User: What surface does this 74-residue minibinder cover on its target, the Dps DNA-binding ferritin-like protein from an uncultured Caudovirales phage?

Target: MKFTVKESQADVVSEFASMLVLGAASAHVSHWNTLGPGSFAAHEAMGTFYTELPELTDSVIEAIVQDEAKIILDGKALFVGETPLALVQYIQSQVKAMRVQPGFPQDSEVQNLVDSIAELCRHTIFKLKRLK

Starting binder: SELVEASEELIEIMNRNGMSNNAKQIVEFILRVAREAEKNPGDKKIFKLLRHYKIVLQLIQQLVREKQEEKARQ

Folding the sequences together gives this model.
Amino acid sequence: MKFTVKESQADVVSEFASMLVLGAASAHVSHWNTLGPGSFAAHEAMGTFYTELPELTDSVIEAIVQDEAKIILDGKALFVGETPLALVQYIQSQVKAMRVQPGFPQDSEVQNLVDSIAELCRHTIFKLKRLK
Amino acid sequence: SELVEASEELIEIMNRNGMSNNAKQIVEFILRVAREAEKNPGDKKIFKLLRHYKIVLQLIQQLVREKQEEKARQ
């Protein structure tokens, strides 16, 4: 029996960054593809989401990476959800799962910044559900 | 501009190689944003997004290279 392991394994921080970087782009595309004339509140909610998420991601990564300028991003994390709501819910679930994994920093300063991402997800989901 | 040219080239490669619709949609959107930035060079909001999309484009280029390498090994 043969096991194949990548030459270098992405750490959980790199997986987290990749998921968020690609998730913001996916959210932007998903919003554009599903936007209709009757969705002005959804447009505002998603516009805030995909604009703020990259900045929050940078803040988390900068808090984790001290004097090491390299995070190894992986395009295999790419995901495009069917709807804006499904996509944001997916991102929310991944944040919840990854922030407690071994290797993810548990320092309160880092976790506070992750909380800002979780809050953005929660607020966006609330707005998207309210529009039904 | 550099982002426009890279995006156009990647779209051509993806069309020839049958890449996923998801990755193509993202690159096509990046191209649209890059072209809008060329028309509005003073818009700081667009330039903040360009840095992010440059990274995303590089990640999709990586996916395309990996797909091409897999085909070459068959």
């Amino acid at each position: 029996m043969k096991f194949t392991v990548k030459e270098s394994q992405a750490d959980v921080v790199s997986e987290f960054a990749s998921m968020l970087v690609l998730g913001a782009a996916s959210a932007h595309v998903s919003h554009w593809n599903t936007l209709g004339p009757g969705s002005f509140a959804a447009h505002e909610a998603m516009g805030t989401f995909y604009t703020e998420l990259p900045e929050l991601t940078d803040s988390v990564i900068e808090a984790i990476v001290q004097d090491e300028a390299k995070i190894i991003l992986d395009g295999k994390a790419l995901f495009v959800g069917e709807t804006p709501l499904a996509l944001v819910q997916y991102i929310q679930s991944q944040v919840k799962a990854m922030r407690v994994q071994p290797g993810f920093p548990q320092d309160s300063e880092v976790q506070n910044l992750v909380d800002s991402i979780a809050e953005l997800c929660r607020h966006t989901i609330f707005k998207l559900k309210r529009l039904k | 501009s550099e982002l426009v040219e890279a995006s156009e080239e990647l779209i051509e490669i993806m069309n020839r190689n049958g890449m996923s619709n998801n990755a193509k949609q993202i690159v096509e959107f990046i191209l649209r944003v890059a072209r809008e930035a060329e028309k509005n060079p003073g818009d700081k909001k667009i330039f903040k997004l360009l840095r992010h999309y440059k990274i995303v484009l590089q990640l999709i280029q990586q996916l395309v290279r990996e797909k091409q390498e897999e085909k070459a090994r068959q």

Model: The binder's second and third helices cover a largely nonpolar patch around target Ala25, His28, Val29 and Trp32, flanked by the target's charged Asp58 and Lys76. All structures and outcomes here are computed predictions, with no binding measured.

User: The first trial puts glutamine in place of binder Glu8 and Glu28, and arginine in place of Lys39. What happens?

Model: Predicted binding is unchanged from the parent, meaning the best design so far. None of these positions steadily touches the target. Elsewhere, binder Arg51 loses its salt bridge to target Asp58, without apparent net cost. Mutations carry forward only when a trial beats the parent.

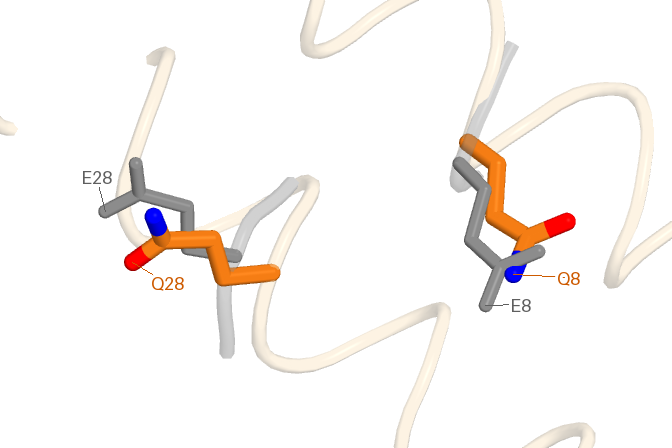
Glutamine in place of binder Glu8 and Glu28, with old side chains gray, new ones orange, and target residues, blue in other close-ups, too distant to appear. The close-ups each come from a single predicted structure, whose polar contacts are dashed; a bond that most other predictions lack is treated as absent in the text.

User: And leucine in place of binder Asn22?

Model: Computed binding holds level. This second-helix position keeps touching target Val80 and adds Leu78, but the extra nonpolar contact brings no evident benefit.

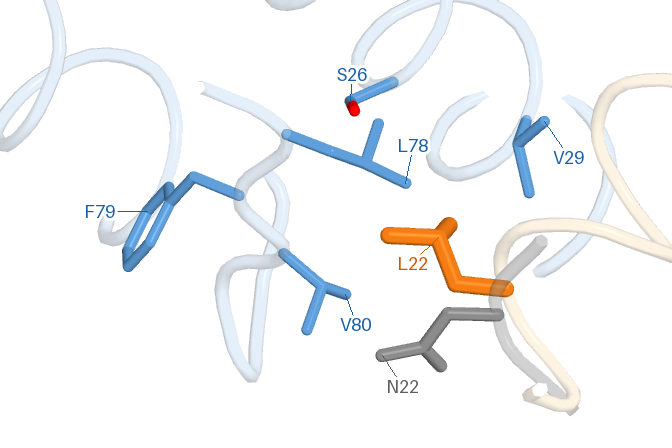
Leucine in place of Asn22, near target Leu78 and Val80.

User: What about isoleucine in place of binder Leu59?

Model: The prediction is a tie. From the third helix, isoleucine still meets target Leu22 and Leu73 but loses Asp74 and Gly75, suggesting the nonpolar contacts suffice.

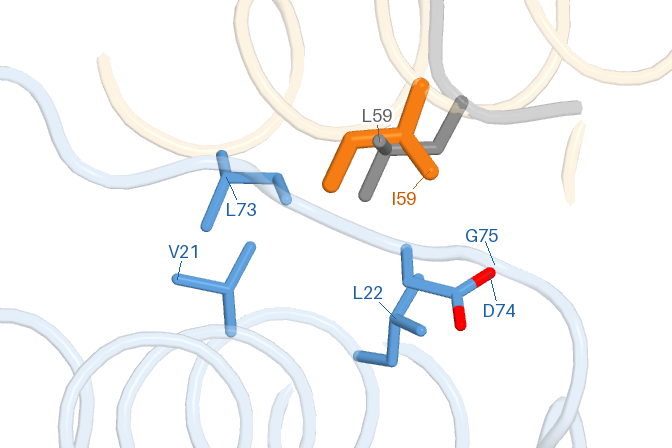
Isoleucine in place of Leu59, near target Leu22 and Leu73.

User: Serine in place of binder Tyr53, with threonine in place of Leu63?

Model: Predicted binding is reduced, and the binder cannot be placed reliably. In the parent, Tyr53 lies against target Ala25 and hydrogen-bonds to His28, while Leu63 covers target Gly75, Lys76 and Leu78. Smaller side chains probably fall short, though either mutation could be responsible.

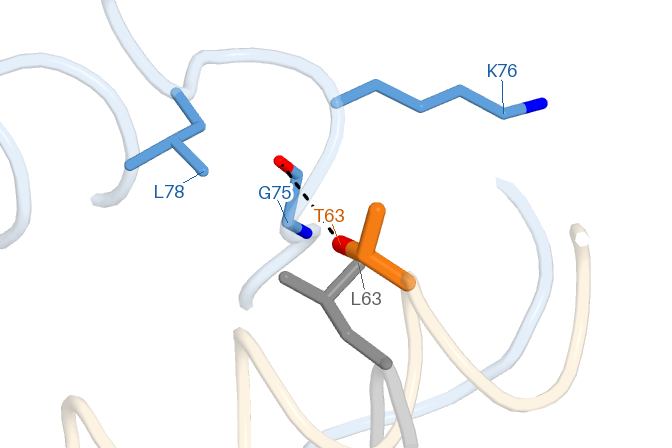
Threonine in place of Leu63, near target Gly75, Lys76 and Leu78.

User: How about glutamate in place of binder Ser20 and Leu63, plus glutamine in place of Glu28?

Model: This comes out ahead in the prediction and becomes the parent. Glu63 gives up target Leu78 but forms a salt bridge and a backbone hydrogen bond with target Lys76, despite the like charge of nearby Asp74. Binder positions 20 and 28 make no steady contact, so Glu63 is the likeliest contributor, although it is not tested alone.

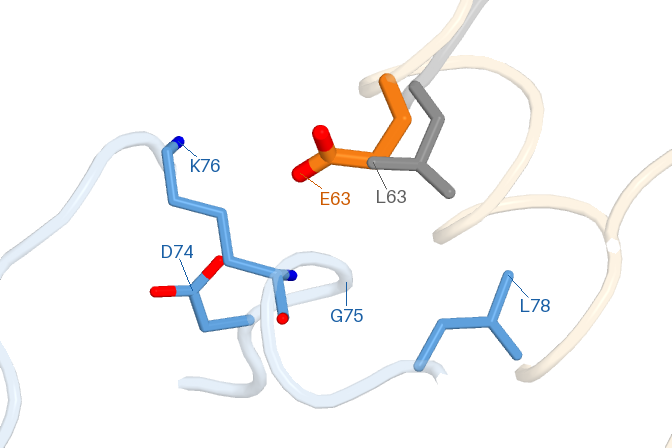
Glutamate in place of Leu63, near target Asp74 and Lys76.

User: Valine in place of binder Asn22, and phenylalanine in place of Ile55?

Model: Computed binding goes down, leaving the binder's position uncertain. The parent's Asn22 touches target Val80, and its Ile55 touches target Phe3. The ring may crowd that spot, or valine may suit the helix poorly.

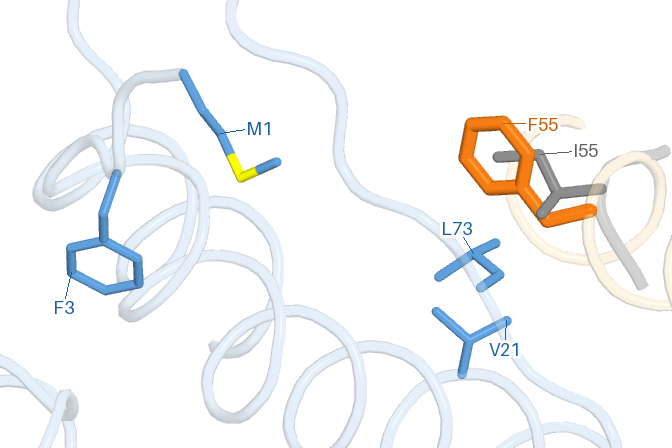
Phenylalanine in place of Ile55, near target Phe3, Val21 and Leu73.

User: What of leucine in place of binder Lys45, valine in place of Leu49 and aspartate in place of Glu63?

Model: Predicted binding falls sharply, with no dependable arrangement of the complex. The parent's Lys45 and Leu49 only graze the target. Aspartate, a carbon shorter than glutamate, may miss target Lys76, but the three effects cannot be separated.

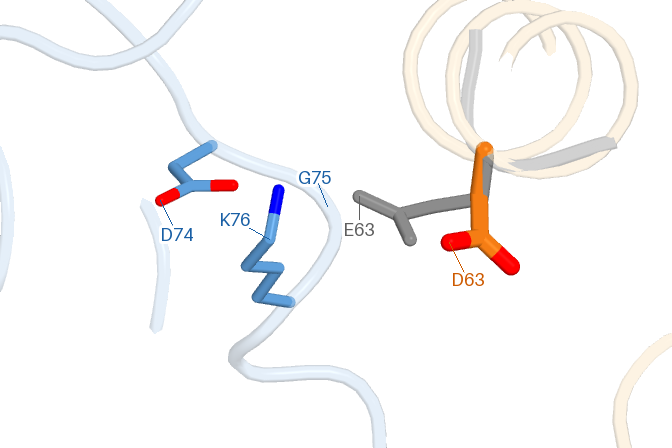
Aspartate in place of Glu63, overlaid on the parent's pose near target Asp74 and Lys76.

User: And tyrosine in place of binder Phe29?

Model: That is predicted to destabilize the complex. Phe29 sits against target His28, Val29 and Trp32, where an added hydroxyl may be too bulky or polar. The variant's placement is too uncertain to confirm this.

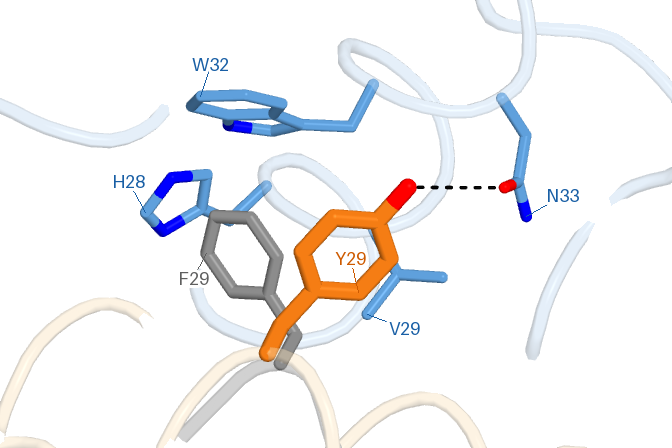
Tyrosine in place of Phe29, near target His28, Val29 and Trp32.

User: Glutamate in place of binder Ile26, phenylalanine in place of Leu49 and glutamine in place of Glu66?

Model: The variant comes out far behind in the prediction, without a trustworthy pose. The parent's Ile26 rests on target Val29 and Leu78, where burying a charge is probably costly. Added bulk at binder position 49, or removing the charge that pairs Glu66 with target Lys76, could also contribute.

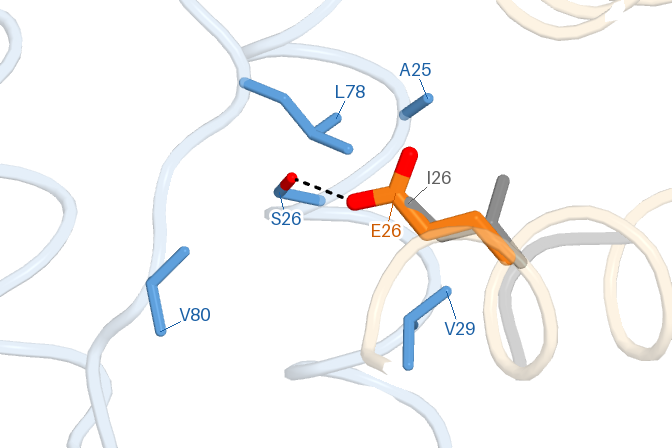
Glutamate in place of Ile26, near target Val29 and Leu78.

User: What does tryptophan in place of binder His52 do?

Model: It reduces predicted binding, and no reliable placement emerges. His52 touches target Met1 and Pro54 and hydrogen-bonds to Asp58. The larger ring plausibly cannot fit while keeping that bond.

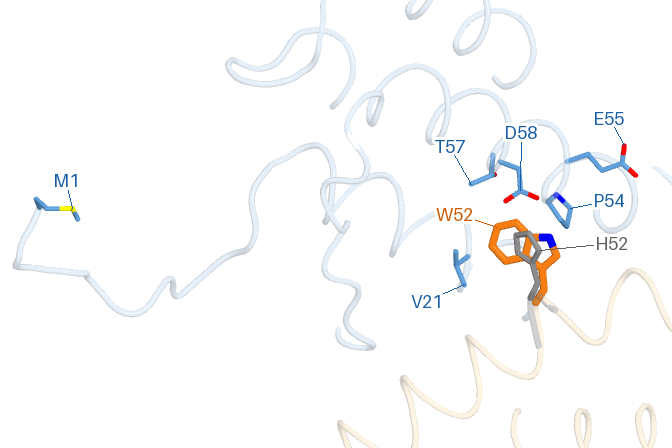
Tryptophan in place of His52, near target Pro54 and Asp58.

User: Isoleucine in place of binder Leu49, with phenylalanine in place of Tyr53?

Model: Computed binding drops, and the new contacts are uncertain. Phenylalanine lacks the hydroxyl for tyrosine's hydrogen bond to target His28. That may matter, but so may the changed branching at binder position 49.

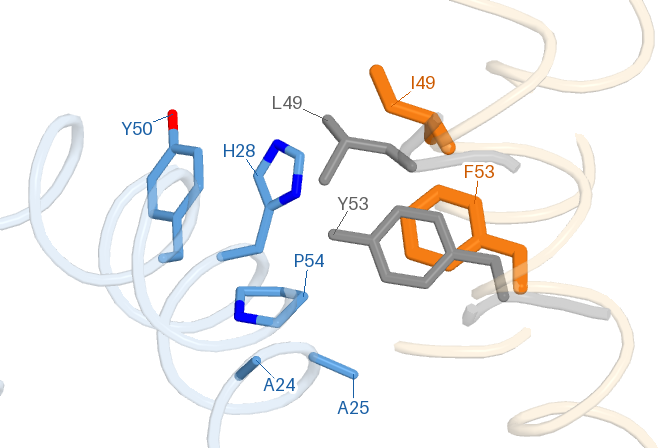
Phenylalanine in place of Tyr53 and isoleucine in place of Leu49, near target His28 and Tyr50.

User: And methionine in place of binder Phe29?

Model: Predicted binding is greatly improved, making this the parent. Methionine keeps the contacts with target His28, Val29 and Trp32 and adds Ala25, while binder Gln25 gains contact with target Val29. A flexible nonpolar chain probably follows this surface better than the rigid ring of phenylalanine or tyrosine.

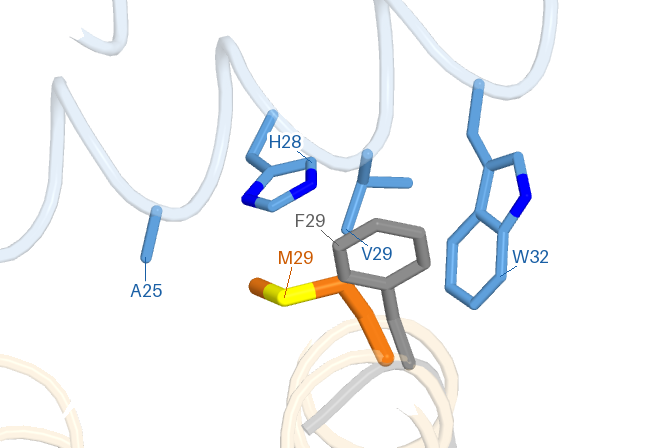
Methionine in place of Phe29, near target Ala25, His28, Val29 and Trp32.

User: Isoleucine in place of binder Val33, arginine in place of Ile55 and aspartate in place of Glu63?

Model: Computed binding goes down steeply. Binder position 33 still just brushes target His28. Arg55 leaves target Phe3 and pairs with Asp58, which loses its hydrogen bond to binder His52. Asp63 loses the salt bridge to target Lys76. The new charge pair apparently fails to offset these losses.

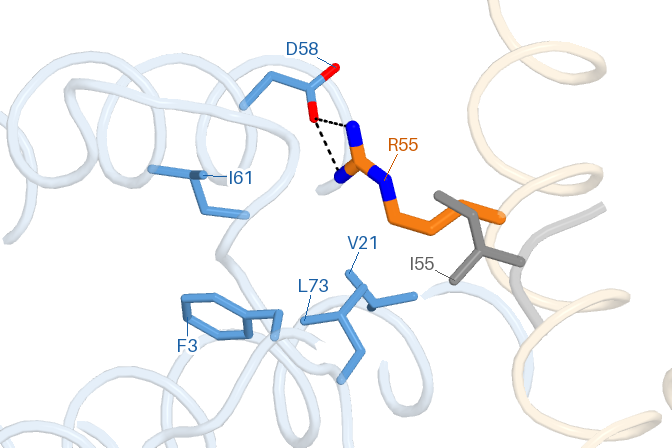
Arginine in place of Ile55, near target Phe3, Asp58 and Leu73.

User: How about serine in place of binder Arg32, and leucine in place of Gln62?

Model: Predicted binding is essentially unchanged. Serine still touches target Trp32, and binder position 62 loses only glancing contacts, so neither original side chain seems essential.

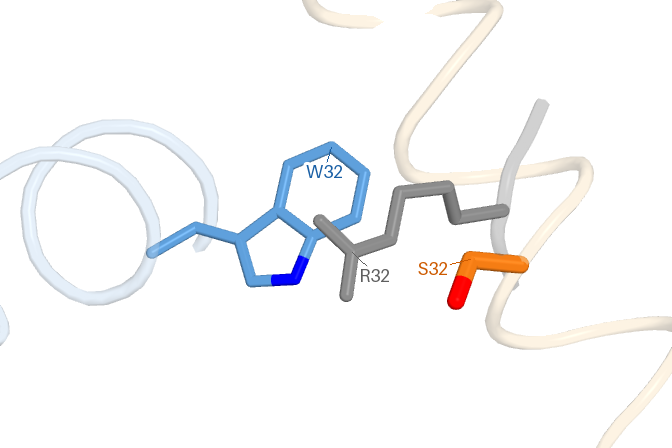
Serine in place of Arg32, near target Trp32.

User: What does isoleucine in place of binder Leu59 do in this parent?

Model: Again, computed binding stays level. Isoleucine loses target Val5 and Gly75 but retains Leu22, Leu73 and Asp74, consistent with either aliphatic side chain serving here.

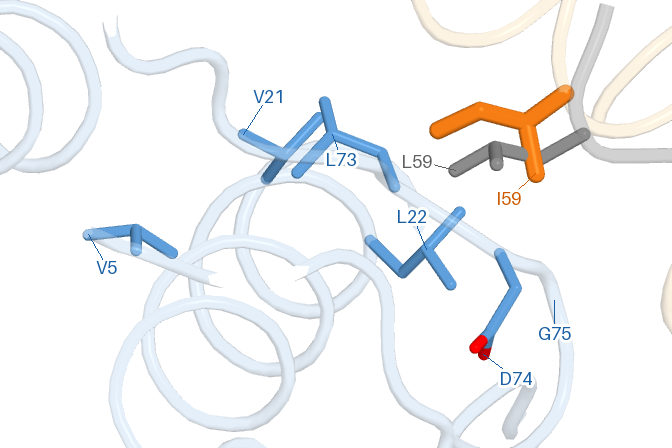
Isoleucine in place of Leu59, near target Val5, Leu22 and Leu73.

User: Valine in place of binder Ile26, with arginine in place of Ile55?

Model: The pair comes out behind in the prediction. The shorter valine only skims target Val29, while arginine trades contact with target Phe3 and Leu73 for a salt bridge to Asp58. Lost nonpolar packing at either site could explain it.

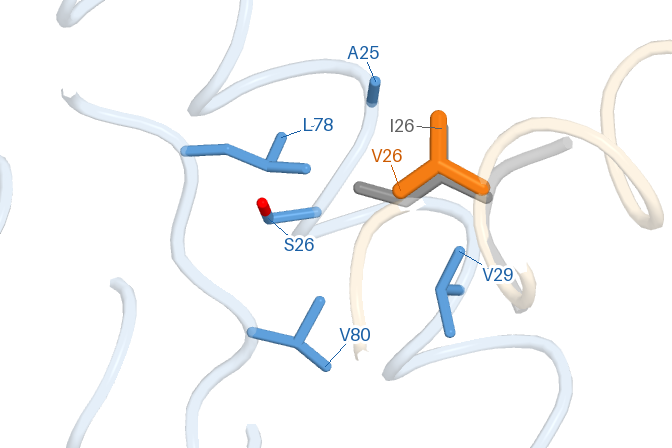
Valine in place of Ile26, near target Ala25 and Val29.

User: Leucine in place of binder Ile26, with aspartate in place of Glu66?

Model: The prediction barely moves. Leucine shifts from target Val29 to Ala25 and Val80, preserving nonpolar contact. Asp66 loses the salt bridge to target Lys76, suggesting that link is dispensable.

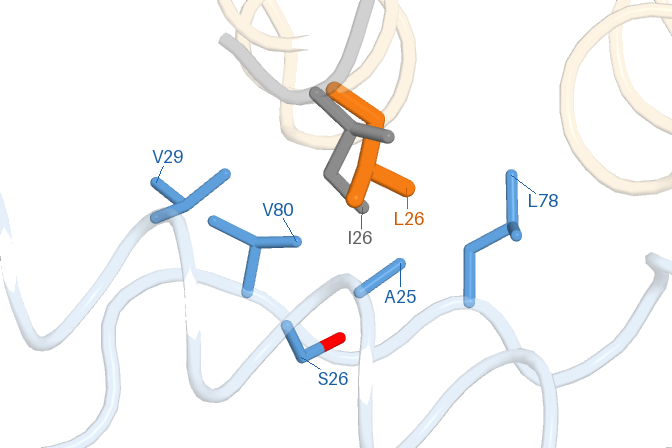
Leucine in place of Ile26, near target Ala25, Val29 and Val80.

User: Valine in place of binder Glu38, and methionine in place of Ile60?

Model: Together they are predicted to stabilize the complex, and both join the parent. Neither old residue steadily touches the target, nor does Val38, and Met60 only grazes target Leu22, Gly75 and Leu78. Binder Ile26 gains target Ala25, while binder Val56 loses target Val21. These contacts do not clearly explain the gain.

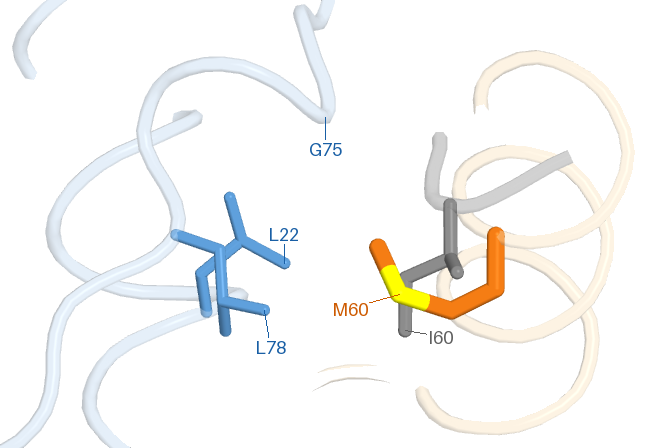
Methionine in place of Ile60, near target Leu22, Gly75 and Leu78.

User: And phenylalanine in place of binder Arg51?

Model: Predicted binding is reduced. The salt bridge to target Asp58 disappears, and the ring finds no steady contact. Since the first trial loses that bridge without penalty, a nonpolar ring beside acidic residues may be part of the cost.

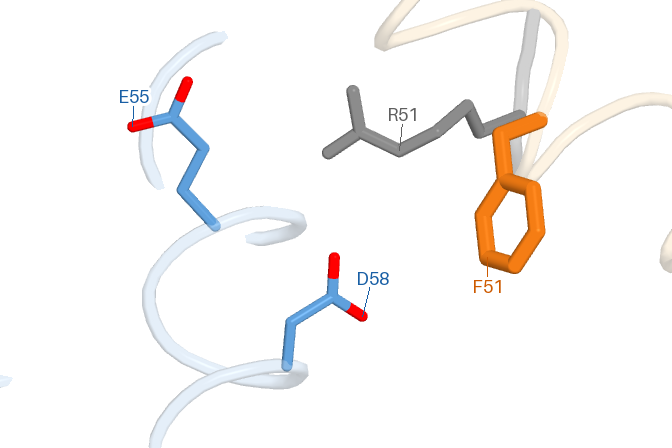
Phenylalanine in place of Arg51, near target Glu55 and Asp58.

User: Which design is best overall?

Model: The one carrying Glu20, Gln28, Met29, Val38, Met60 and Glu63. It comes out far ahead of the start in the prediction, with a confidently modelled interface.

Final binder: SELVEASEELIEIMNRNGMENNAKQIVQMILRVAREAVKNPGDKKIFKLLRHYKIVLQLMQQEVREKQEEKARQ

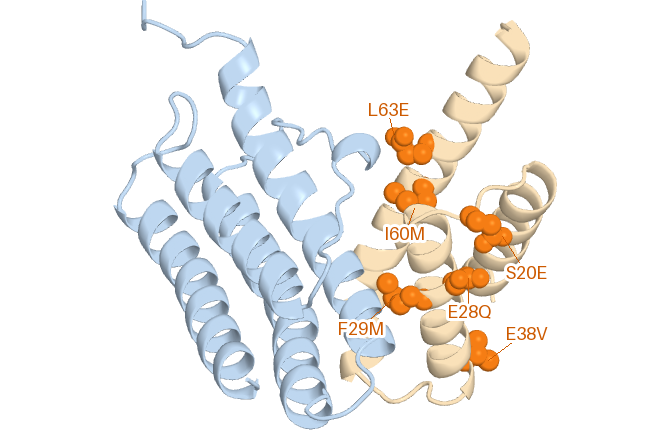
The final complex, with the target pale blue, the binder pale orange and side chains that differ from the start as orange spheres.

User: So what does this target want from a binder?

Model: Most clearly, the predictions favor flexible, nonpolar methionine at binder position 29, against target Ala25, His28, Val29 and Trp32. Around it, they favor isoleucine or leucine at binder positions 26 and 59, and keeping Ile55 and Tyr53, the latter bonded to target His28. At the charged edges, they favor binder Arg51 and His52 beside target Asp58, and a glutamate at binder position 63, long enough to reach target Lys76.

Single mutations argue against tyrosine at binder position 29, phenylalanine at 51 and tryptophan at 52. With less certainty, combined mutations argue against charge or a shorter chain at 26, replacing Leu49 or Tyr53, arginine or phenylalanine at 55, and short side chains at 63.